The target is a type II toxin-antitoxin mRNA interferase toxin of the RelE/StbE family, from the Patescibacteria group.

Target sequence: MIVTTTRKFDKKFRKQSIQIKTAFKNRVEIFLKNSDDPILKIHRLSGKLRDLWSFNVTGDVRVVFDRSRREIAIFVDIGTHSELYS

Starting antibody Fv, numbered sequentially along each chain: VH: QITLKESGPTLVKPTQTLTLTCTVSGFSLTDYEVNWIRQPPGKALEWLGVITWFDITNYNAAFMSRLTITKDNSKNQVVLTMNNMDPVDTATYYCARESTIDDSEPFDYWGQGTLVTVSS VL: DIQMTQSPSSLSASVGDRVTITCKASQDIGNDLAWYQQKPGKAPKLLIYDATNRYTGVPDRFSGSGYGTDFTFTISSLQPEDIATYFCQQDYVYPDTFGQGTKLEIK

The two are predicted to dock like this:
Amino acid sequence: MIVTTTRKFDKKFRKQSIQIKTAFKNRVEIFLKNSDDPILKIHRLSGKLRDLWSFNVTGDVRVVFDRSRREIAIFVDIGTHSELYS
Amino acid sequence: QITLKESGPTLVKPTQTLTLTCTVSGFSLTDYEVNWIRQPPGKALEWLGVITWFDITNYNAAFMSRLTITKDNSKNQVVLTMNNMDPVDTATYYCARESTIDDSEPFDYWGQGTLVTVSS
Amino acid sequence: DIQMTQSPSSLSASVGDRVTITCKASQDIGNDLAWYQQKPGKAPKLLIYDATNRYTGVPDRFSGSGYGTDFTFTISSLQPEDIATYFCQQDYVYPDTFGQGTKLEIK
């Protein structure tokens, strides 16, 4: 599994707290080892985001990613549930 | 004082691998992203790629098949490796800092650049 | 990739003149645009970020405006030390892309 990011993701990630950045690093390590690990709470999104997926960084903070290509995950957005889905 | 400096060979033969090292001072690679950008003589700047503080890389698709960026935070070094060099790759190569902590500032500090000539 | 088109490609002006350079993006980039100054044999220096904000230490004669696809860089009163090439850059999507540059000369 190869992870890459978009410019939008990177700009939003820069603004996250050090607590969120640390949690993200830990979850990405789990994601790379097993992208189906239950702790990630991976699920497909609906509506305008329906071909995208999310995993949890914290209880409220999510990463939105594209997994349409085998072996590649593209992180496209990060934020709280309300920031991402409102 | 914030500085970046590119070092490596200035002459490379076609098909050879280029390795350039960016040595940084006055900031930590755990806090700031380092990008590689090149400028062919008389032409526009071309962005090559970036390595983030959590070691994720993003490459320009035009170079992705032959480009690798790595870093060593303890040595304050970011390394560009570019395989299969061609005369069209003759350019001045820069490394540049982009902040990951402060509000959006694009490339605020640049190295002096190193001219790499690719010829027989 | 987002194409950045600058105009003019070169410009000759007198000390004290108002100089205007434009940059057009091939798609909407919001305010994710920077302007750089590059003197011969030197690395670029950041002047303007987020389309309108002067970087630290940049004289107030340098300004930027625009949003979306059309951006303008202005030197309100040209000084002799402003001889350089000026570039725009977008950082909205990867890969970052740069304009071809505008070479500014003093008459």

All structures and binding outcomes here are computational predictions, and none comes from an assay.

The first variant is L:Y94L, in CDR-L3 (H: and L: mark the antibody's heavy and light chains, and target residues have no prefix). The tyrosine lies against T5, T6, R7 and D10, where a target strand leads into a helix, and hydrogen-bonds to D10. The calculation strongly disfavors the swap and gives no reliable binding geometry. Leucine probably replaces neither the broad ring nor its hydroxyl.

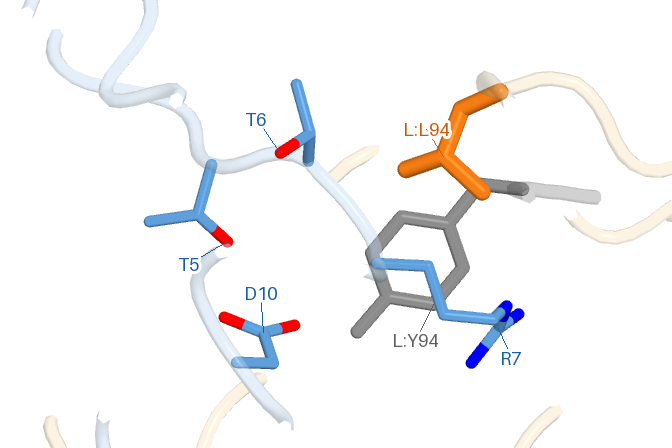
L:Y94L beside T5, T6, R7 and D10, with the old side chain gray, the new one orange and target residues blue. The close-ups each come from a single predicted structure, whose polar contacts are dashed; the text follows the consensus of the predictions, so the two can differ.

L:Y94E replaces the same ring, and its bond to D10, with a carboxylate. This too is strongly disfavored, and the antibody cannot be placed with confidence. Although glutamate could pair with R7, it likely gives up packing and brings negative charge near D10.

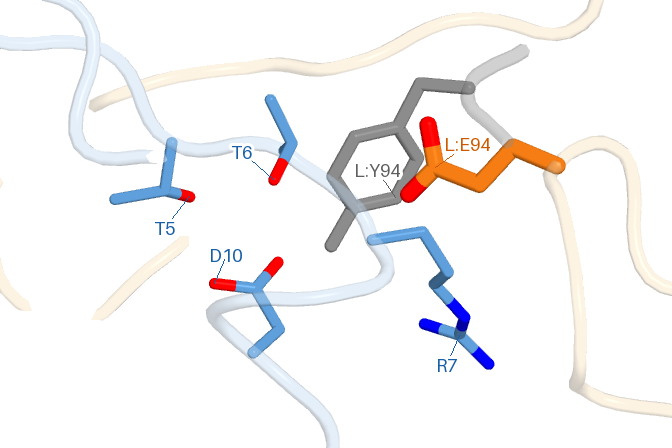
L:Y94E with target residues T5, T6, R7 and D10.

In CDR-H2, H:W53F trims an aromatic side chain that rests on the helical residues F13 and K21. The calculation favors it, and it becomes the parent sequence on which further swaps are made. Phenylalanine keeps F13 and lets go of K21, while H:I56 gains contact with V3 and T4. The smaller ring may let the loop settle closer to the target strand.

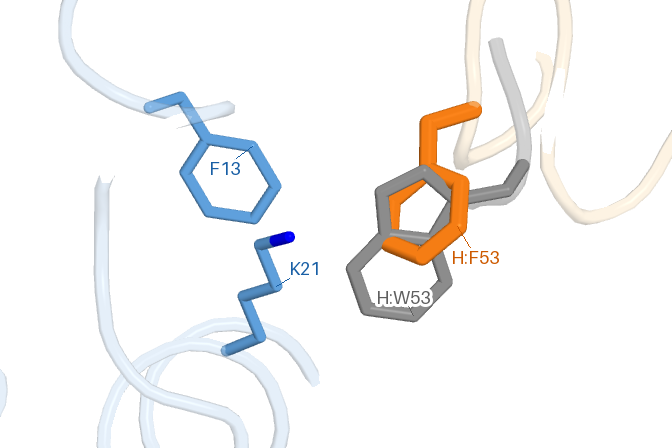
H:W53F beside target residues F13 and K21.

H:N58M, in the same loop, removes an amide that hydrogen-bonds to T5. The variant is disfavored. Methionine only grazes T4 and T5, and H:I56 loses its contact with T5, suggesting that this stretch of strand prefers a short polar partner.

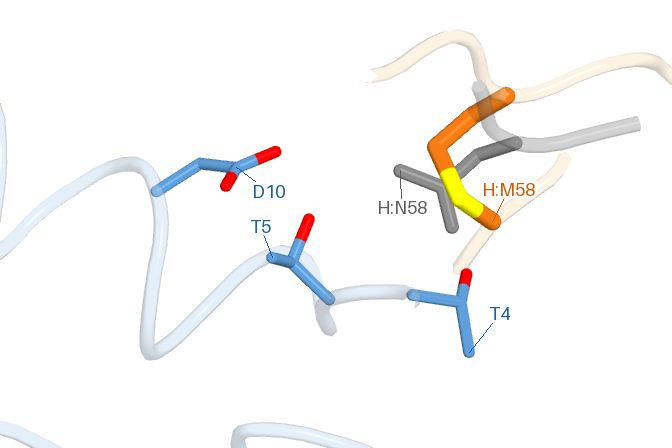
H:N58M with target residues T4, T5 and D10.

H:N58F trades that same bond to T5 for an aromatic ring. It is strongly disfavored, with no dependable model of the complex. A rigid, bulky group that cannot hydrogen-bond is plausibly even harder to accommodate than methionine.

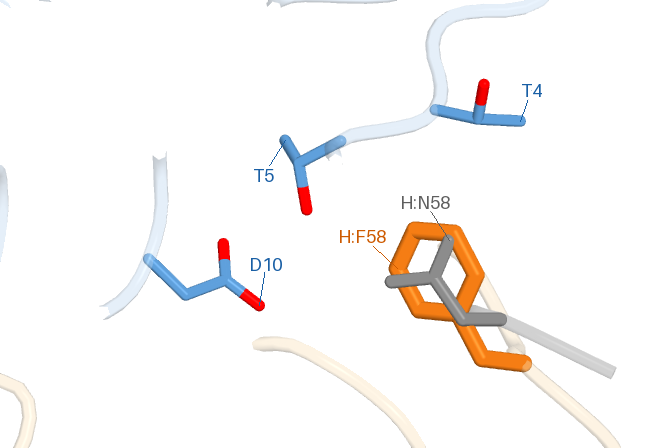
H:N58F with target residues T4, T5 and D10.

Back in CDR-L3, L:D91L replaces an aspartate that holds K11 through a salt bridge and a backbone hydrogen bond. The swap is favored and joins the parent sequence. Leucine now packs against R7, whose long side chain offers nonpolar surface as well as charge. That packing may be worth more than the salt bridge, particularly as L:D32 also pairs with K11.

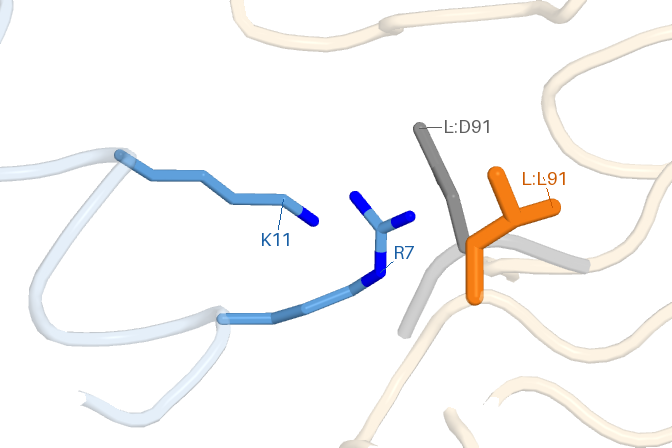
L:D91L beside target residues R7 and K11.

The next variant is H:N58E+H:S99R+L:D32T. In the parent sequence, H:N58 hydrogen-bonds to the side chain and backbone of T5, H:S99 in CDR-H3 just brushes R14, and L:D32 in CDR-L1 forms its salt bridge with K11. The calculation strongly disfavors the combination and finds no convincing arrangement. Lost polar contacts or an arginine placed near R14 could be responsible, but the effects cannot be separated.

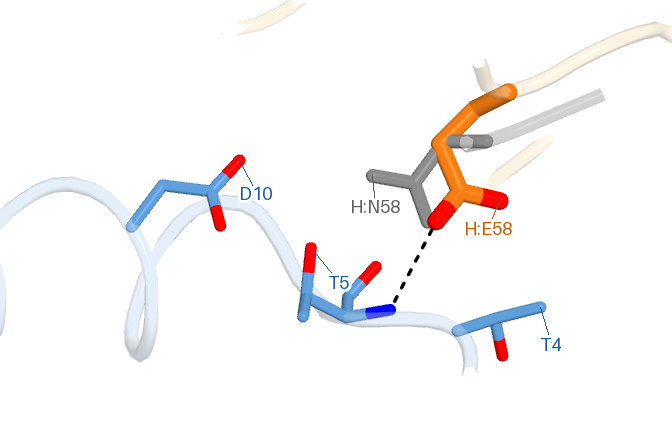
The H:N58E swap with target residues T4, T5 and D10.

H:F53W+H:F54Q+L:D96Y alters both CDR-H2 and CDR-L3. At this stage H:F53 lies against F9, D10 and F13, H:F54 contacts F13, F24 and K25, and L:D96 forms a salt bridge with R7. This variant is heavily disfavored, and its contacts are too uncertain to read. It reverses a favored swap and puts a polar amide at an aromatic patch, either of which might hurt, though no single swap can be blamed.

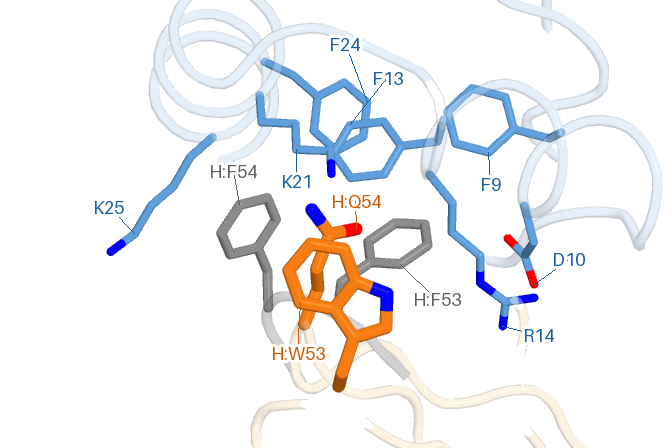
H:F53W+H:F54Q laid onto the parent's pose, with target residues including F9, F13, F24 and K25.

H:F54Y adds a hydroxyl to the ring that meets F13, F24 and K25. The calculation is essentially indifferent, so the parent sequence keeps phenylalanine. Tyrosine makes only a glancing contact with K25, and the contacts do not explain why the lost packing costs so little.

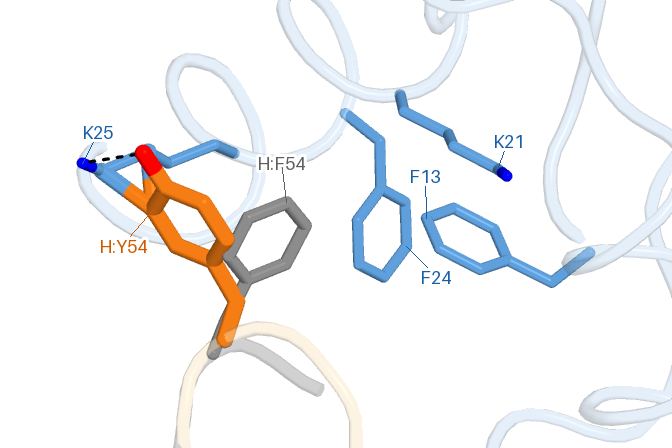
H:F54Y with target residues F13, K21, F24 and K25.

L:L91E puts an acid in place of the leucine resting on R7. It is disfavored. Glutamate only skims R7 and K11, forming a salt bridge with neither. With both acids ranking below leucine, this position seems to reward nonpolar packing despite its basic neighbors.

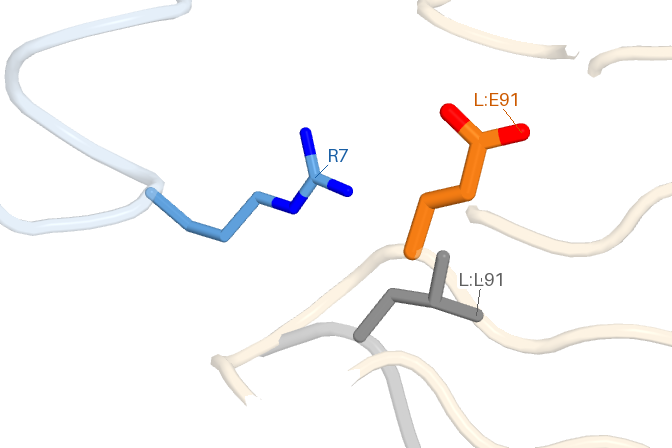
L:L91E beside target residue R7.

L:Y94W enlarges the ring that covers T5, T6 and R7 and removes the hydroxyl bonded to D10. The calculation disfavors the swap. Tryptophan packs against T6, R7 and D10, while H:E98 gains packing with R14 and L:L91 a backbone hydrogen bond to R7. These gains apparently do not make up for the missing T5 contact and D10 bond.

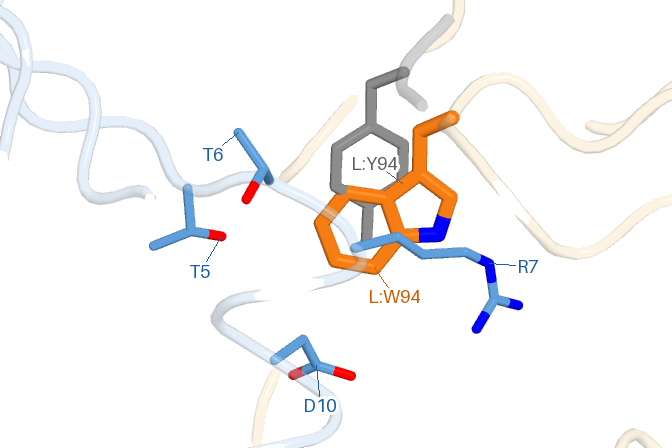
L:Y94W with target residues T5, T6, R7 and D10.

L:Y94H puts a smaller, polar ring in place of that same tyrosine, with its packing and its bond to D10. This is strongly disfavored, leaving no trustworthy placement. Histidine may be too short to cover the surface and reach D10, so aromatic character alone seems insufficient.

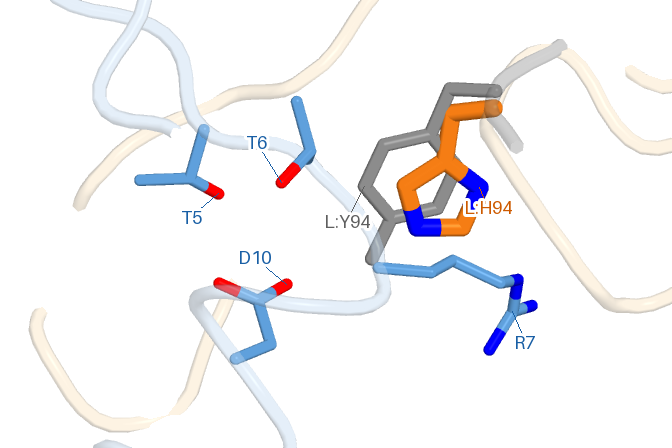
L:Y94H laid onto the parent's pose, with target residues T5, T6, R7 and D10.

L:D96L removes the CDR-L3 salt bridge to R7. The calculation favors this variant, which becomes the parent sequence. Leucine packs against R7, L:L91 gains a backbone hydrogen bond to it, and L:Y94 adds packing with D10. As at L:91, a nonpolar neighbor appears to suit the arginine, perhaps because H:E98 already supplies a countercharge.

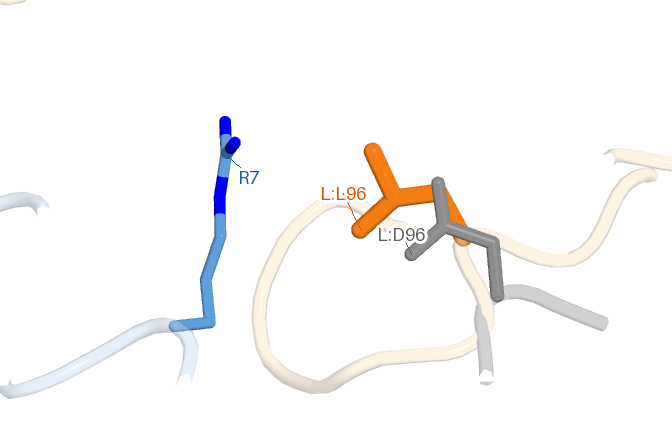
L:D96L beside target residue R7.

H:E33S+H:N58T+L:V93D spans three loops. H:E33 in CDR-H1 forms a salt bridge with R14, H:N58 hydrogen-bonds to T4, T5 and the T5 backbone, and L:V93 in CDR-L3 scarcely reaches R7. The combination is favored, and all three swaps are carried forward. Threonine keeps the bonds to T4 and the T5 backbone, while H:S33 and L:D93 only graze R14 and R7, respectively. H:D31 gains a backbone hydrogen bond to R14, H:F53 exchanges F9 and D10 for R14 and K21, and H:F54 loses K25. Threonine fits the apparent preference for a short polar residue at H:58, but the gain cannot be assigned to any one swap.

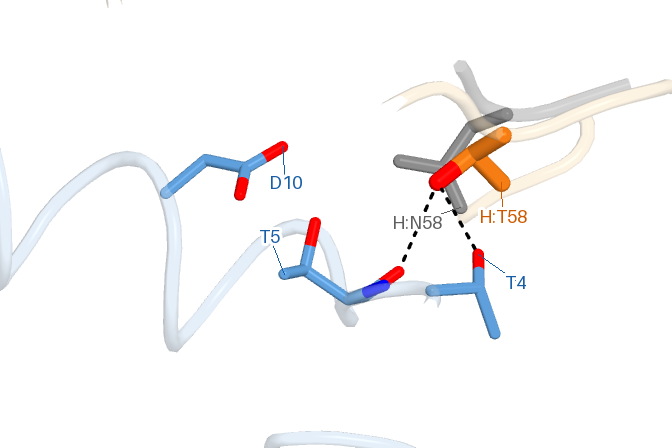
The H:N58T swap with target residues T4, T5 and D10.

In CDR-H3, H:E98Y replaces the glutamate that forms a salt bridge with R7. The calculation strongly disfavors it. Tyrosine hydrogen-bonds to R7 and R14 and packs against R14, but the antibody shifts on the target. H:D31 loses its bond to R14, and H:F53 loses R14 and K21. The lost charge and added bulk probably outweigh the new contacts.

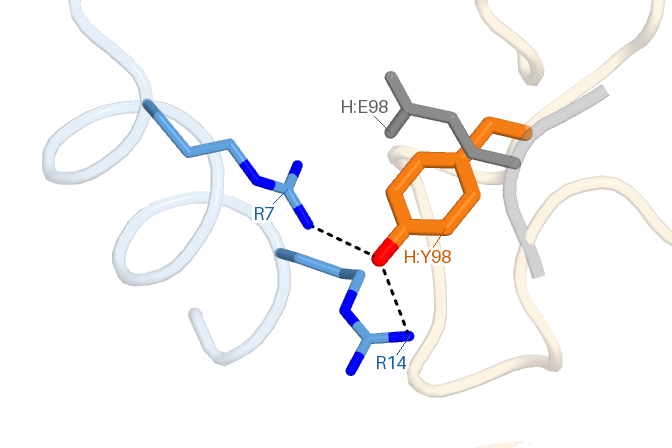
H:E98Y with target residues R7 and R14.

The best variant of the series is H:E33S+H:W53F+H:N58T+L:D91L+L:V93D+L:D96L. The calculation strongly favors it over the start and models its interface with confidence.

Its sequence: VH: QITLKESGPTLVKPTQTLTLTCTVSGFSLTDYSVNWIRQPPGKALEWLGVITFFDITTYNAAFMSRLTITKDNSKNQVVLTMNNMDPVDTATYYCARESTIDDSEPFDYWGQGTLVTVSS VL: DIQMTQSPSSLSASVGDRVTITCKASQDIGNDLAWYQQKPGKAPKLLIYDATNRYTGVPDRFSGSGYGTDFTFTISSLQPEDIATYFCQQLYDYPLTFGQGTKLEIK

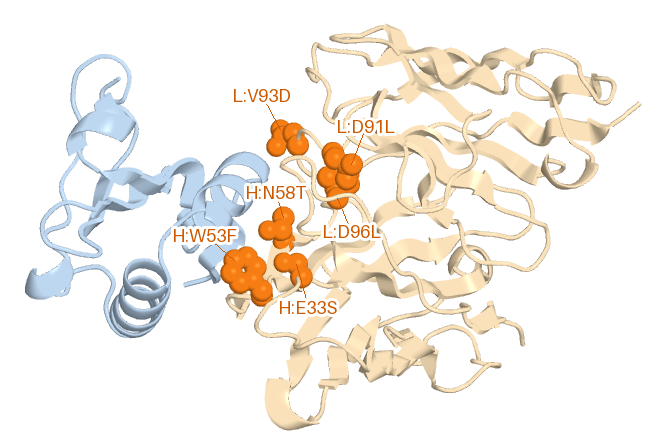
The whole final complex, with the target pale blue, the antibody pale orange and side chains that differ from the start as orange spheres.

The predictions favor a binder that meets this target's basic helix with a mixture of charge and packing. Around R7, they prefer an acid at H:98 and leucines at L:91 and L:96. In the final model, L:D32, H:E105 and H:D103 pair with K11, R14 and K15, respectively, though none of these acids is varied on its own. L:94 is best as tyrosine, which lies over T6 and R7 while hydrogen-bonding to D10.

In CDR-H2, the predictions favor aromatic rings against the patch around F13 and F24, with phenylalanine rather than tryptophan at H:53 and either phenylalanine or tyrosine at H:54. Along the strand from V3 to T5, H:I56 provides packing, and H:58 suits a short hydrogen-bonding side chain such as threonine or asparagine. On these calculations, the changes to avoid are replacing L:Y94, putting a large nonpolar residue at H:58, trading H:E98 for a bulky neutral ring, and placing acids at L:91 or L:96 simply because the target nearby is positive.